# Replacements in a nanobody directed at a bacterial heme-binding protein

Target, a bacterial heme-binding protein: MTLQIKALSLQMAKKMADAAEKTAIENKIFIAMAIMDAHGNLKYYRRMDNNNFVSVRMSQLKAMTSASIPVSTKVLADRNKNIDNGPYLSVPDIVLLEGGLPIITKDGQHIGAIGISGANPELDGICAQAGLNAIEEDL

Starting nanobody, numbered sequentially along its chain: EVQLVESGGGLVQPGGSLTLSCAASGFTVSERTMAWYRQAPGKKRELVAFISDKGSTHYMDSVKGRFTISRDNAKNSVYLQMNSLRAEDTAVYYCAAFNEYRARTSWGQGTLVTVSS

A model of the two together, with the target as the first chain:
Amino acid sequence: MTLQIKALSLQMAKKMADAAEKTAIENKIFIAMAIMDAHGNLKYYRRMDNNNFVSVRMSQLKAMTSASIPVSTKVLADRNKNIDNGPYLSVPDIVLLEGGLPIITKDGQHIGAIGISGANPELDGICAQAGLNAIEEDL
Amino acid sequence: EVQLVESGGGLVQPGGSLTLSCAASGFTVSERTMAWYRQAPGKKRELVAFISDKGSTHYMDSVKGRFTISRDNAKNSVYLQMNSLRAEDTAVYYCAAFNEYRARTSWGQGTLVTVSS
């Protein structure tokens, strides 16, 4: 019996980016969108015009965080707040700003992550969630 | 089990008002970002408004100043007050709860709002 391993497709990544971008346009914000596989390899990247420079790297760090640890960057920020001395702050390539979400199939496989940066963290998170919502039927 | 039940939709004249309600069970509304989405015929579901677990609110531009999202923690409910309704507001409105631990959205079944003369 061979294990069945689901993978994040380019088509899925494009659907996520389209939905996140649509949400950003509707809210007059300018985002960078990084979509990574479960190994932290960049699968798809899109950056809207007028997106600030810090978001280029920050979107990728948010995606890397949720690709490495299969929870949202918001959950990690909450965990870090509740542990003395903020131990996650010492871990390289981890950021504790909302806007990173893991991509998890219905049967619980972690197949990637999305990271959004460009607005306040709550709006970044909403754009990331819009991306996940767009592929819900594919998971 | 998480459940979201919307109510308050109906037929209304342009310029009119409606209040949508979302009764939640299986979780506490103040602990999650709660949102209203809408889906017009032939269109994809779009965000209308959200209220974060910290109480901050956000609205899509086309509804700013007309719609207000709020929550009542005692009733474990979220509301969308819709004023100055327009024909383009016609849609099925969905309550949504974000689960940050599972990276999933829970959806209600929706309530239809029709704005028509």

All structures and binding changes here are computed, not measured in the laboratory.

## Design 1

The replacement p.Arg104Glu removes a CDR3 arginine that hydrogen-bonds to the backbone of target Ile104 and Thr105. The variant is predicted to lose affinity and is set aside. No reliable binding pose emerges; glutamate, which cannot donate arginine's hydrogen bonds, may suit this backbone poorly.

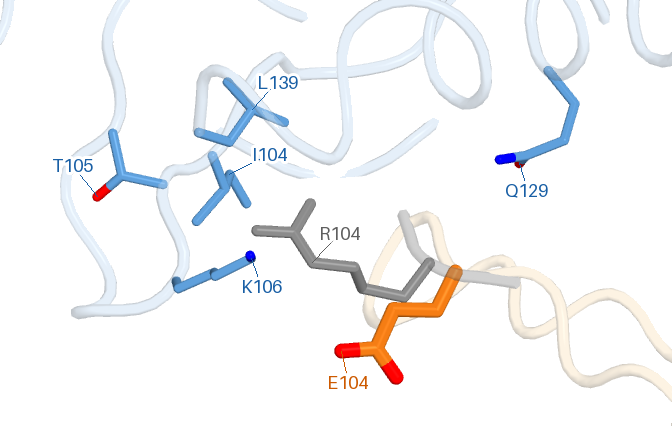
The p.Arg104Glu site, with the old side chain gray, the new one orange, and target residues including Ile104 and Thr105 blue. Here and below, any dashes link polar atoms that lie close in one sampled model; a bond that most other predictions lack is treated as absent in the text.

## Design 2

This design combines p.Glu100Tyr, p.Tyr101Glu and p.Ala103Leu in CDR3. Binder Glu100 contacts target Ser72 and Lys74 near the like-charged target Glu98, while binder Tyr101 and Ala103 touch target Val75 and Pro102, respectively. Predicted affinity is greatly improved, and this becomes the current lead.

Binder Tyr100 reaches target Leu101 and hydrogen-bonds to the target backbone at Gly125 and Ile126. Binder Glu101 still touches target Val75, and binder Leu103 nestles against target Leu101, Pro102, Ile104 and Leu132. Added nonpolar contact and relieved repulsion probably help, though the replacements cannot be credited separately here.

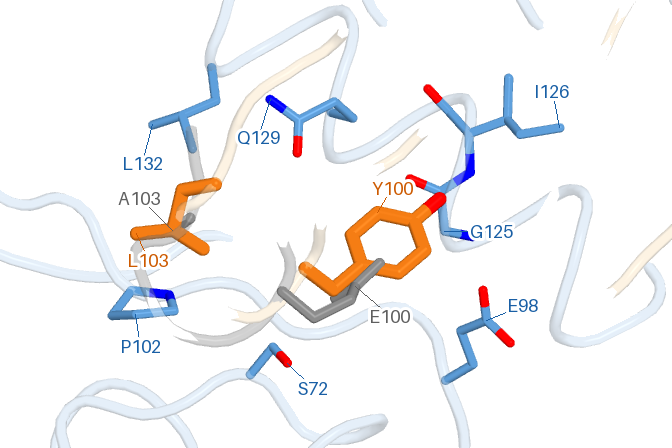
The p.Glu100Tyr and p.Ala103Leu sites, with target Glu98, Pro102, Gly125, Ile126 and Leu132.

## Design 3

In CDR2, p.Ser56Asn replaces a serine hydrogen-bonded to target Glu122. The variant is the stronger predicted binder and becomes the current lead. Asparagine bonds to the same partner, so the contacts leave the gain unexplained.

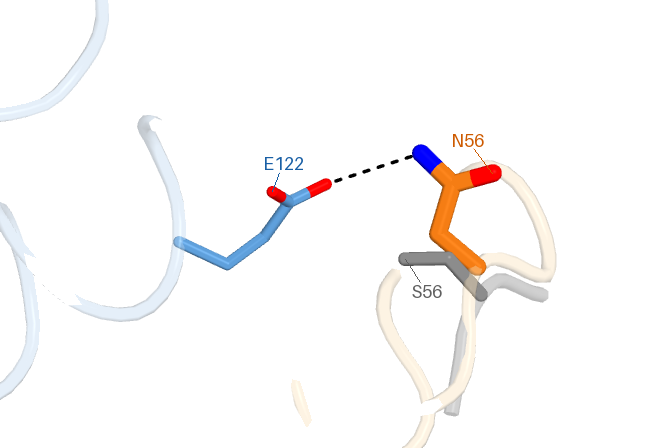
The p.Ser56Asn site beside target Glu122.

## Design 4

Here p.Phe98Ala, p.Tyr100Glu and p.Leu103Gly come together. Binder Phe98 rests on target Ile126 and Gln129, while binder Tyr100 and Leu103 both reach target Leu101. In the model, the complex is greatly destabilized, and the current lead stands. The nanobody cannot be placed reliably, plausibly because so much nonpolar surface is removed.

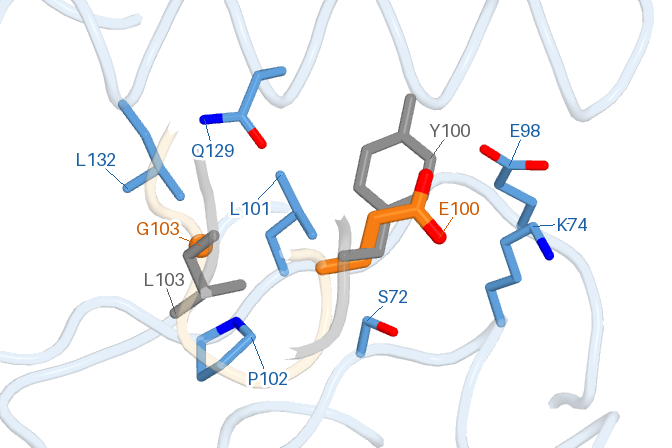
The p.Tyr100Glu and p.Leu103Gly sites, with target Lys74, Glu98, Leu101 and Leu132.

## Design 5

The replacement p.Thr105Val alters a CDR3 threonine hydrogen-bonded to target Asn133. It is predicted to benefit binding and joins the current lead. Valine gives up that bond and lies against target Gln129, suggesting that nonpolar packing serves better here than a hydroxyl.

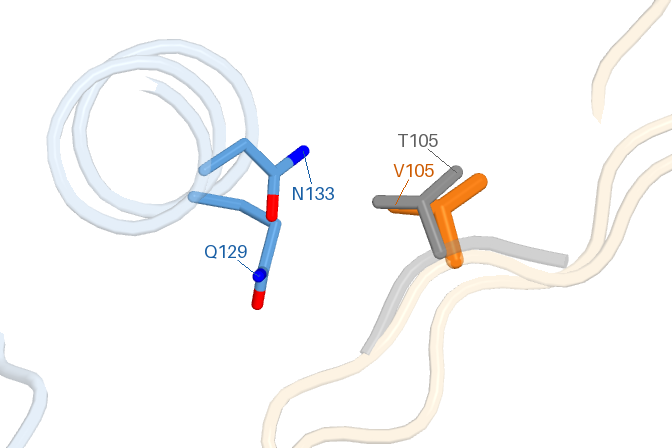
The p.Thr105Val site, with target Gln129 and Asn133.

## Design 6

Made alone, p.Tyr100Glu removes the ring that touches target Lys74, Leu101 and Gly125. The variant loses much of its predicted affinity and is dropped. Glutamate still contacts target Ser72 and Lys74, but forfeits the bonds to the target's Gly125 and Ile126 backbone and approaches its Glu98. Lost contacts and charge repulsion probably both contribute.

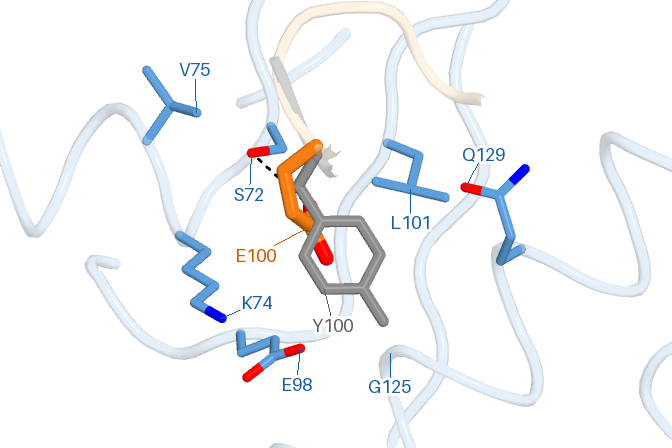
The p.Tyr100Glu site, with target Ser72, Lys74, Glu98 and Gly125.

## Design 7

With p.Asn56Thr, threonine replaces the asparagine bonded to target Glu122. Predicted affinity is essentially unaltered, and the current lead keeps asparagine. Threonine leans against that glutamate without a hydrogen bond, so this particular bond appears dispensable.

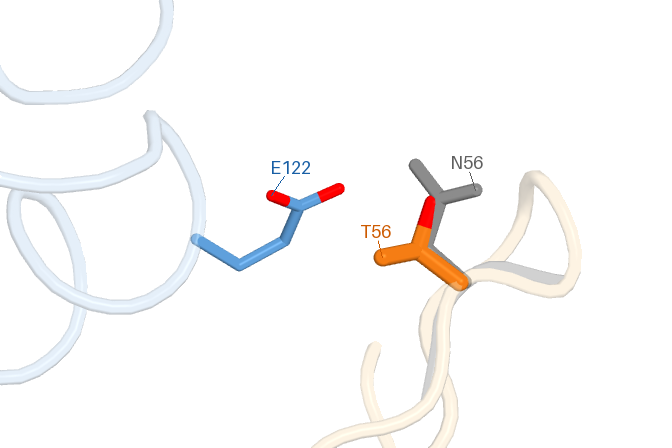
The p.Asn56Thr site beside target Glu122.

## Design 8

This design combines p.Thr28Ala, p.His58Asn and p.Tyr100Ser. Binder Thr28 has no lasting target contact, binder His58 meets target Leu123, and binder Tyr100 bridges target Lys74 and Gly125. The variant is much the weaker predicted binder and is set aside.

Binder Ala28 stays uninvolved, Asn58 only grazes target Asn120 and Leu123, and Ser100 retains just target Ser72 and Lys74. Serine's short reach is a plausible cause, though not an isolated one.

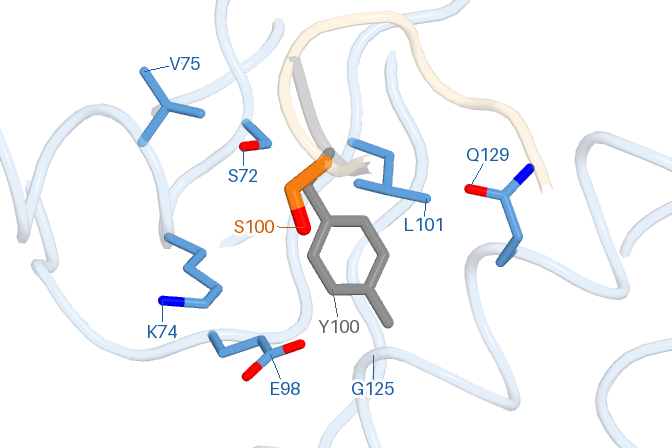
The p.Tyr100Ser site, with target Ser72, Lys74, Leu101 and Gly125.

## Design 9

The replacement p.Phe98Ser removes the ring lying on target Ile126 and Gln129. The modeled complex is strongly destabilized, so phenylalanine stays. Serine makes no persistent contact, and binder Tyr100 loses interactions with target Ser72, Leu101 and Gly125. The phenylalanine probably both covers the target helix and helps position the tyrosine.

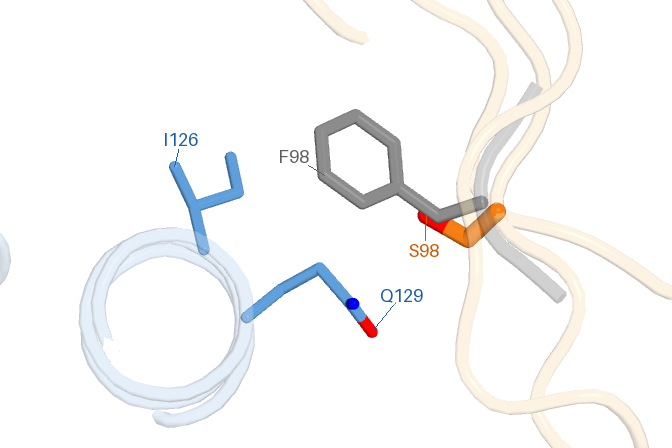
The p.Phe98Ser site, with target Ile126 and Gln129.

## Design 10

In CDR2, p.Ser52Asp changes a serine that touches and hydrogen-bonds to target Glu122. It is predicted to be highly detrimental to binding and is dropped. No dependable pose is found, plausibly because a hydrogen-bond donor gives way to a negative charge facing another.

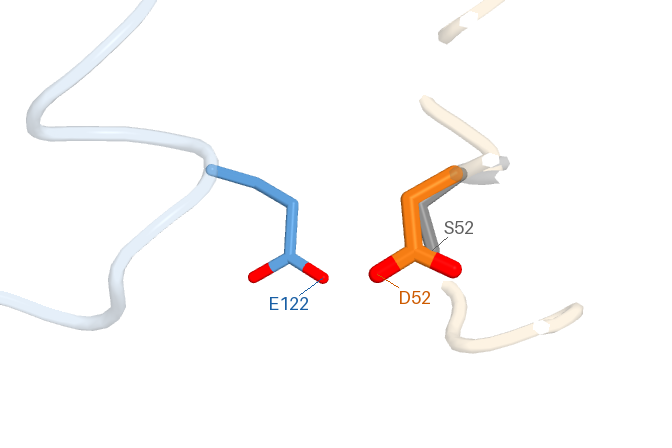
The p.Ser52Asp variant laid onto the earlier design's pose, beside target Glu122.

## Design 11

With p.Val105Asp, a carboxylate replaces the valine resting on target Gln129. The variant is expected to lose affinity sharply and is not kept. Its placement is uncertain, but stripping water from a charge at a packed position may be costly.

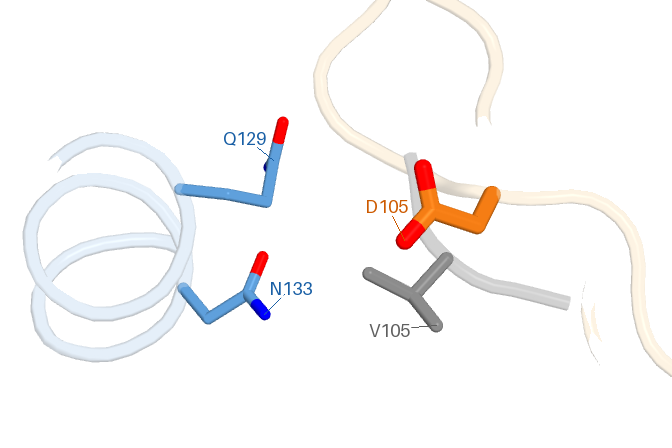
The p.Val105Asp site, with target Gln129 and Asn133.

## Design 12

Together, p.Tyr100Asp, p.Glu101Tyr and p.Leu103Ala alter residues that meet target Gly125, Val75 and the patch around Leu132, respectively. Predicted affinity is severely compromised, and the current lead stands.

The pose shifts. Binder Asp100 forms a salt bridge with target Lys74, binder Tyr101 keeps target Val75, and binder Ala103 falls short of target Ile104 and Leu132. The new ion pair apparently cannot offset the lost packing.

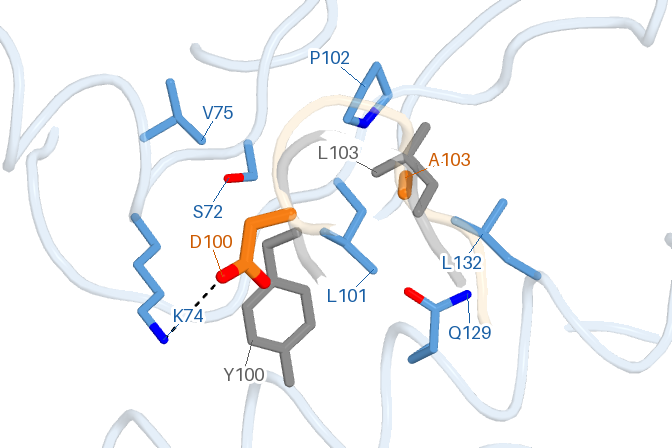
The p.Tyr100Asp and p.Leu103Ala sites, with target Lys74, Leu101, Pro102 and Leu132.

## Design 13

This design combines p.Lys54Asp, p.Phe98Gln and p.Glu101Phe. Binder Lys54 has no regular partner, binder Phe98 covers target Ile126 and Gln129, and binder Glu101 touches target Val75. The variant is predicted to be a far weaker binder and is dropped. No trustworthy pose results. Losing the ring at position 98 may matter, as in design 9, but the other replacements could contribute.

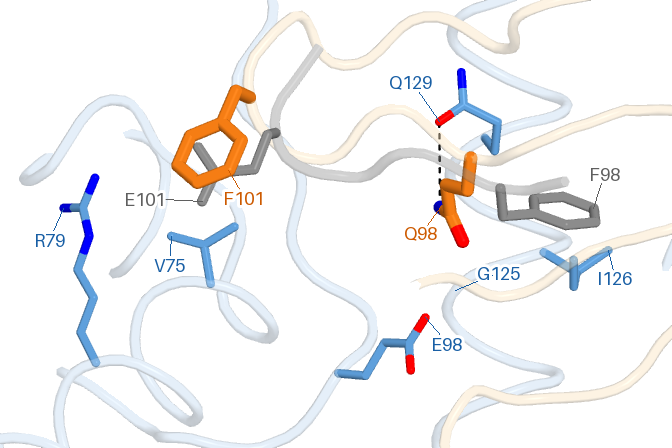
The p.Phe98Gln and p.Glu101Phe sites, with target Val75, Arg79, Ile126 and Gln129.

## Design 14

Here p.Phe98Tyr, p.Glu101Tyr and p.Leu103Ala change residues lying against target Ile126, Val75 and the Leu132 patch, respectively. When modeled, the complex is greatly destabilized, and the current lead is retained.

Both new tyrosines preserve their predecessors' contacts, whereas binder Ala103 keeps only a backbone hydrogen bond to target Gln129. Binder Tyr100 also loses its bond to target Gly125. The missing leucine is a likely, though unisolated, cause.

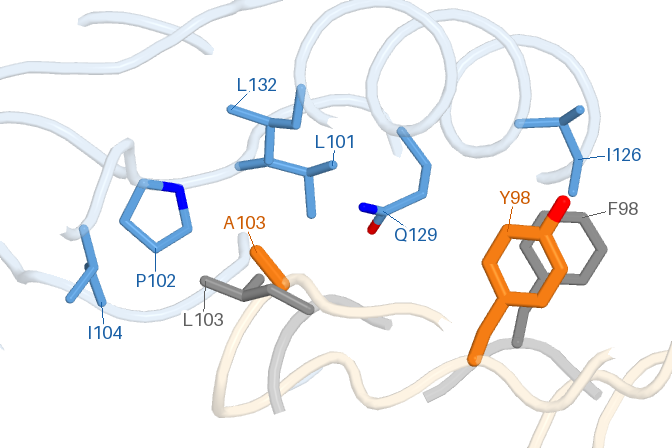
The p.Leu103Ala and p.Phe98Tyr sites, with target Ile104, Ile126, Gln129 and Leu132.

## Design 15

The replacement p.Asn56Pro removes the asparagine bonded to target Glu122. It is expected to be strongly detrimental to binding and is not kept. Proline makes no sustained contact, although binder Lys54 gains a salt bridge to target Asp78. Since threonine manages without the hydrogen bond, complete loss of contact or proline's backbone constraint is the likelier explanation.

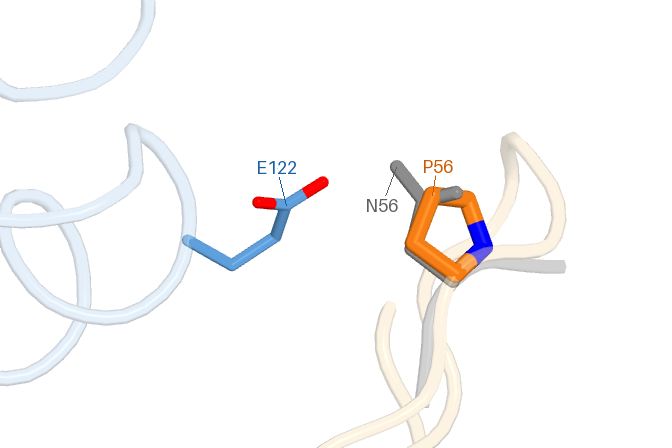
The p.Asn56Pro site beside target Glu122.

## Design 16

With p.Ser52Ile, a branched hydrocarbon replaces the hydroxyl-bearing side chain bonded to target Glu122. The variant loses predicted affinity heavily, so serine stays. No convincing pose appears. Taken with the aspartate result, this suggests a preference for a small hydrogen-bond donor.

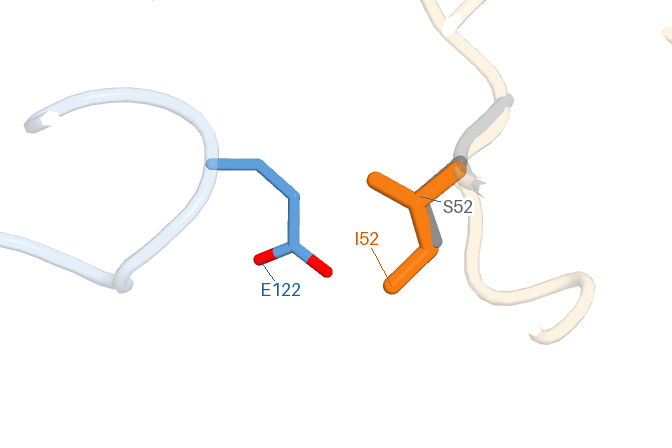
The p.Ser52Ile variant laid onto the earlier design's pose, beside target Glu122.

## Design 17

In CDR1, p.Thr33Asn alters a threonine that only brushes target Glu98 and Glu122. Predicted affinity is compromised, and the current lead stands. Asparagine hydrogen-bonds to target Glu98, but binder Phe50 leaves target Leu123 and binder Tyr100 loses its bond to target Ile126. These losses may outweigh the new bond.

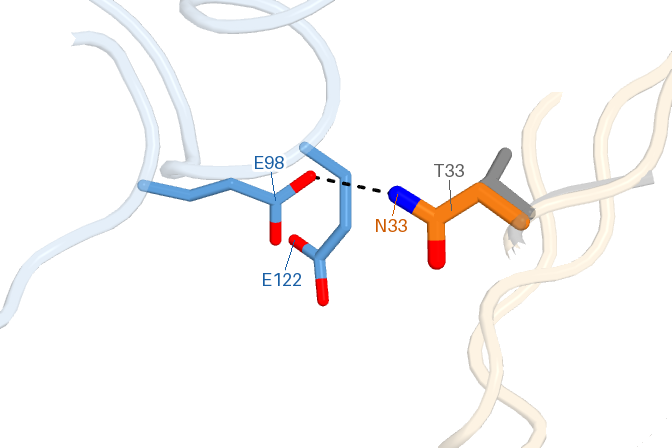
The p.Thr33Asn site, with target Glu98 and Glu122.

## Design 18

Made alone, p.Leu103Gly deletes the side chain contacting target Leu101, Pro102, Ile104 and Leu132. The variant is by far the weaker predicted binder and is set aside. Glycine retains only the backbone bond to target Gln129, and binder Tyr100 loses its bond to target Gly125. Lost hydrophobic packing, perhaps with a looser loop, probably explains the drop.

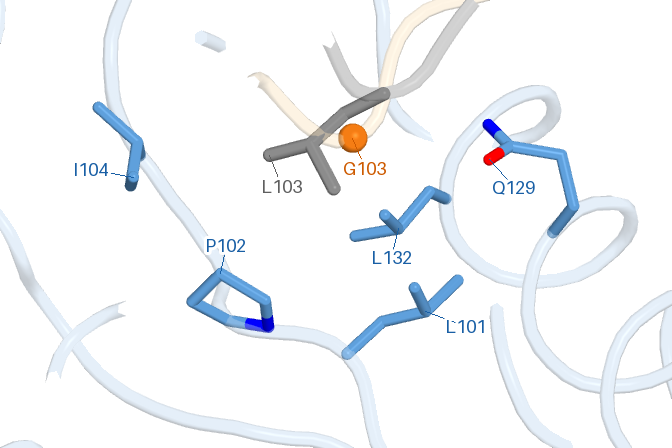
The p.Leu103Gly site, with target Leu101, Pro102, Ile104 and Leu132.

## What the target wants from a binder

The best overall is design 5, carrying p.Ser56Asn, p.Glu100Tyr, p.Tyr101Glu, p.Ala103Leu and p.Thr105Val. Its interface is confidently modeled, and its predicted binding far exceeds that of the start.

Final sequence: EVQLVESGGGLVQPGGSLTLSCAASGFTVSERTMAWYRQAPGKKRELVAFISDKGNTHYMDSVKGRFTISRDNAKNSVYLQMNSLRAEDTAVYYCAAFNYERLRVSWGQGTLVTVSS

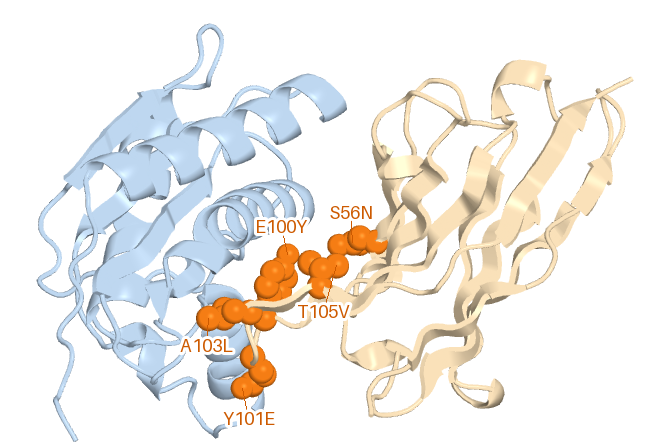
The final complex, with the target pale blue, the binder pale orange and side chains differing from the start as orange spheres.

The predictions favor an interface carried by large CDR3 side chains. Binder position 98 suits an aromatic ring over target Ile126 and Gln129. Position 100 suits tyrosine, which combines packing with hydrogen bonds to the target backbone, and position 103 a leucine-sized group on target Leu101, Pro102, Ile104 and Leu132. At binder position 105, nonpolar valine is preferred.

Facing target Glu122, the predictions favor serine at binder position 52 and asparagine or threonine at 56. They disfavor acidic residues at binder positions 52, 100, 104 and 105, a bulky hydrocarbon at 52, proline at 56, and shrinking the CDR3 anchors. An added hydrogen bond or salt bridge appears to be poor compensation when established contacts are lost.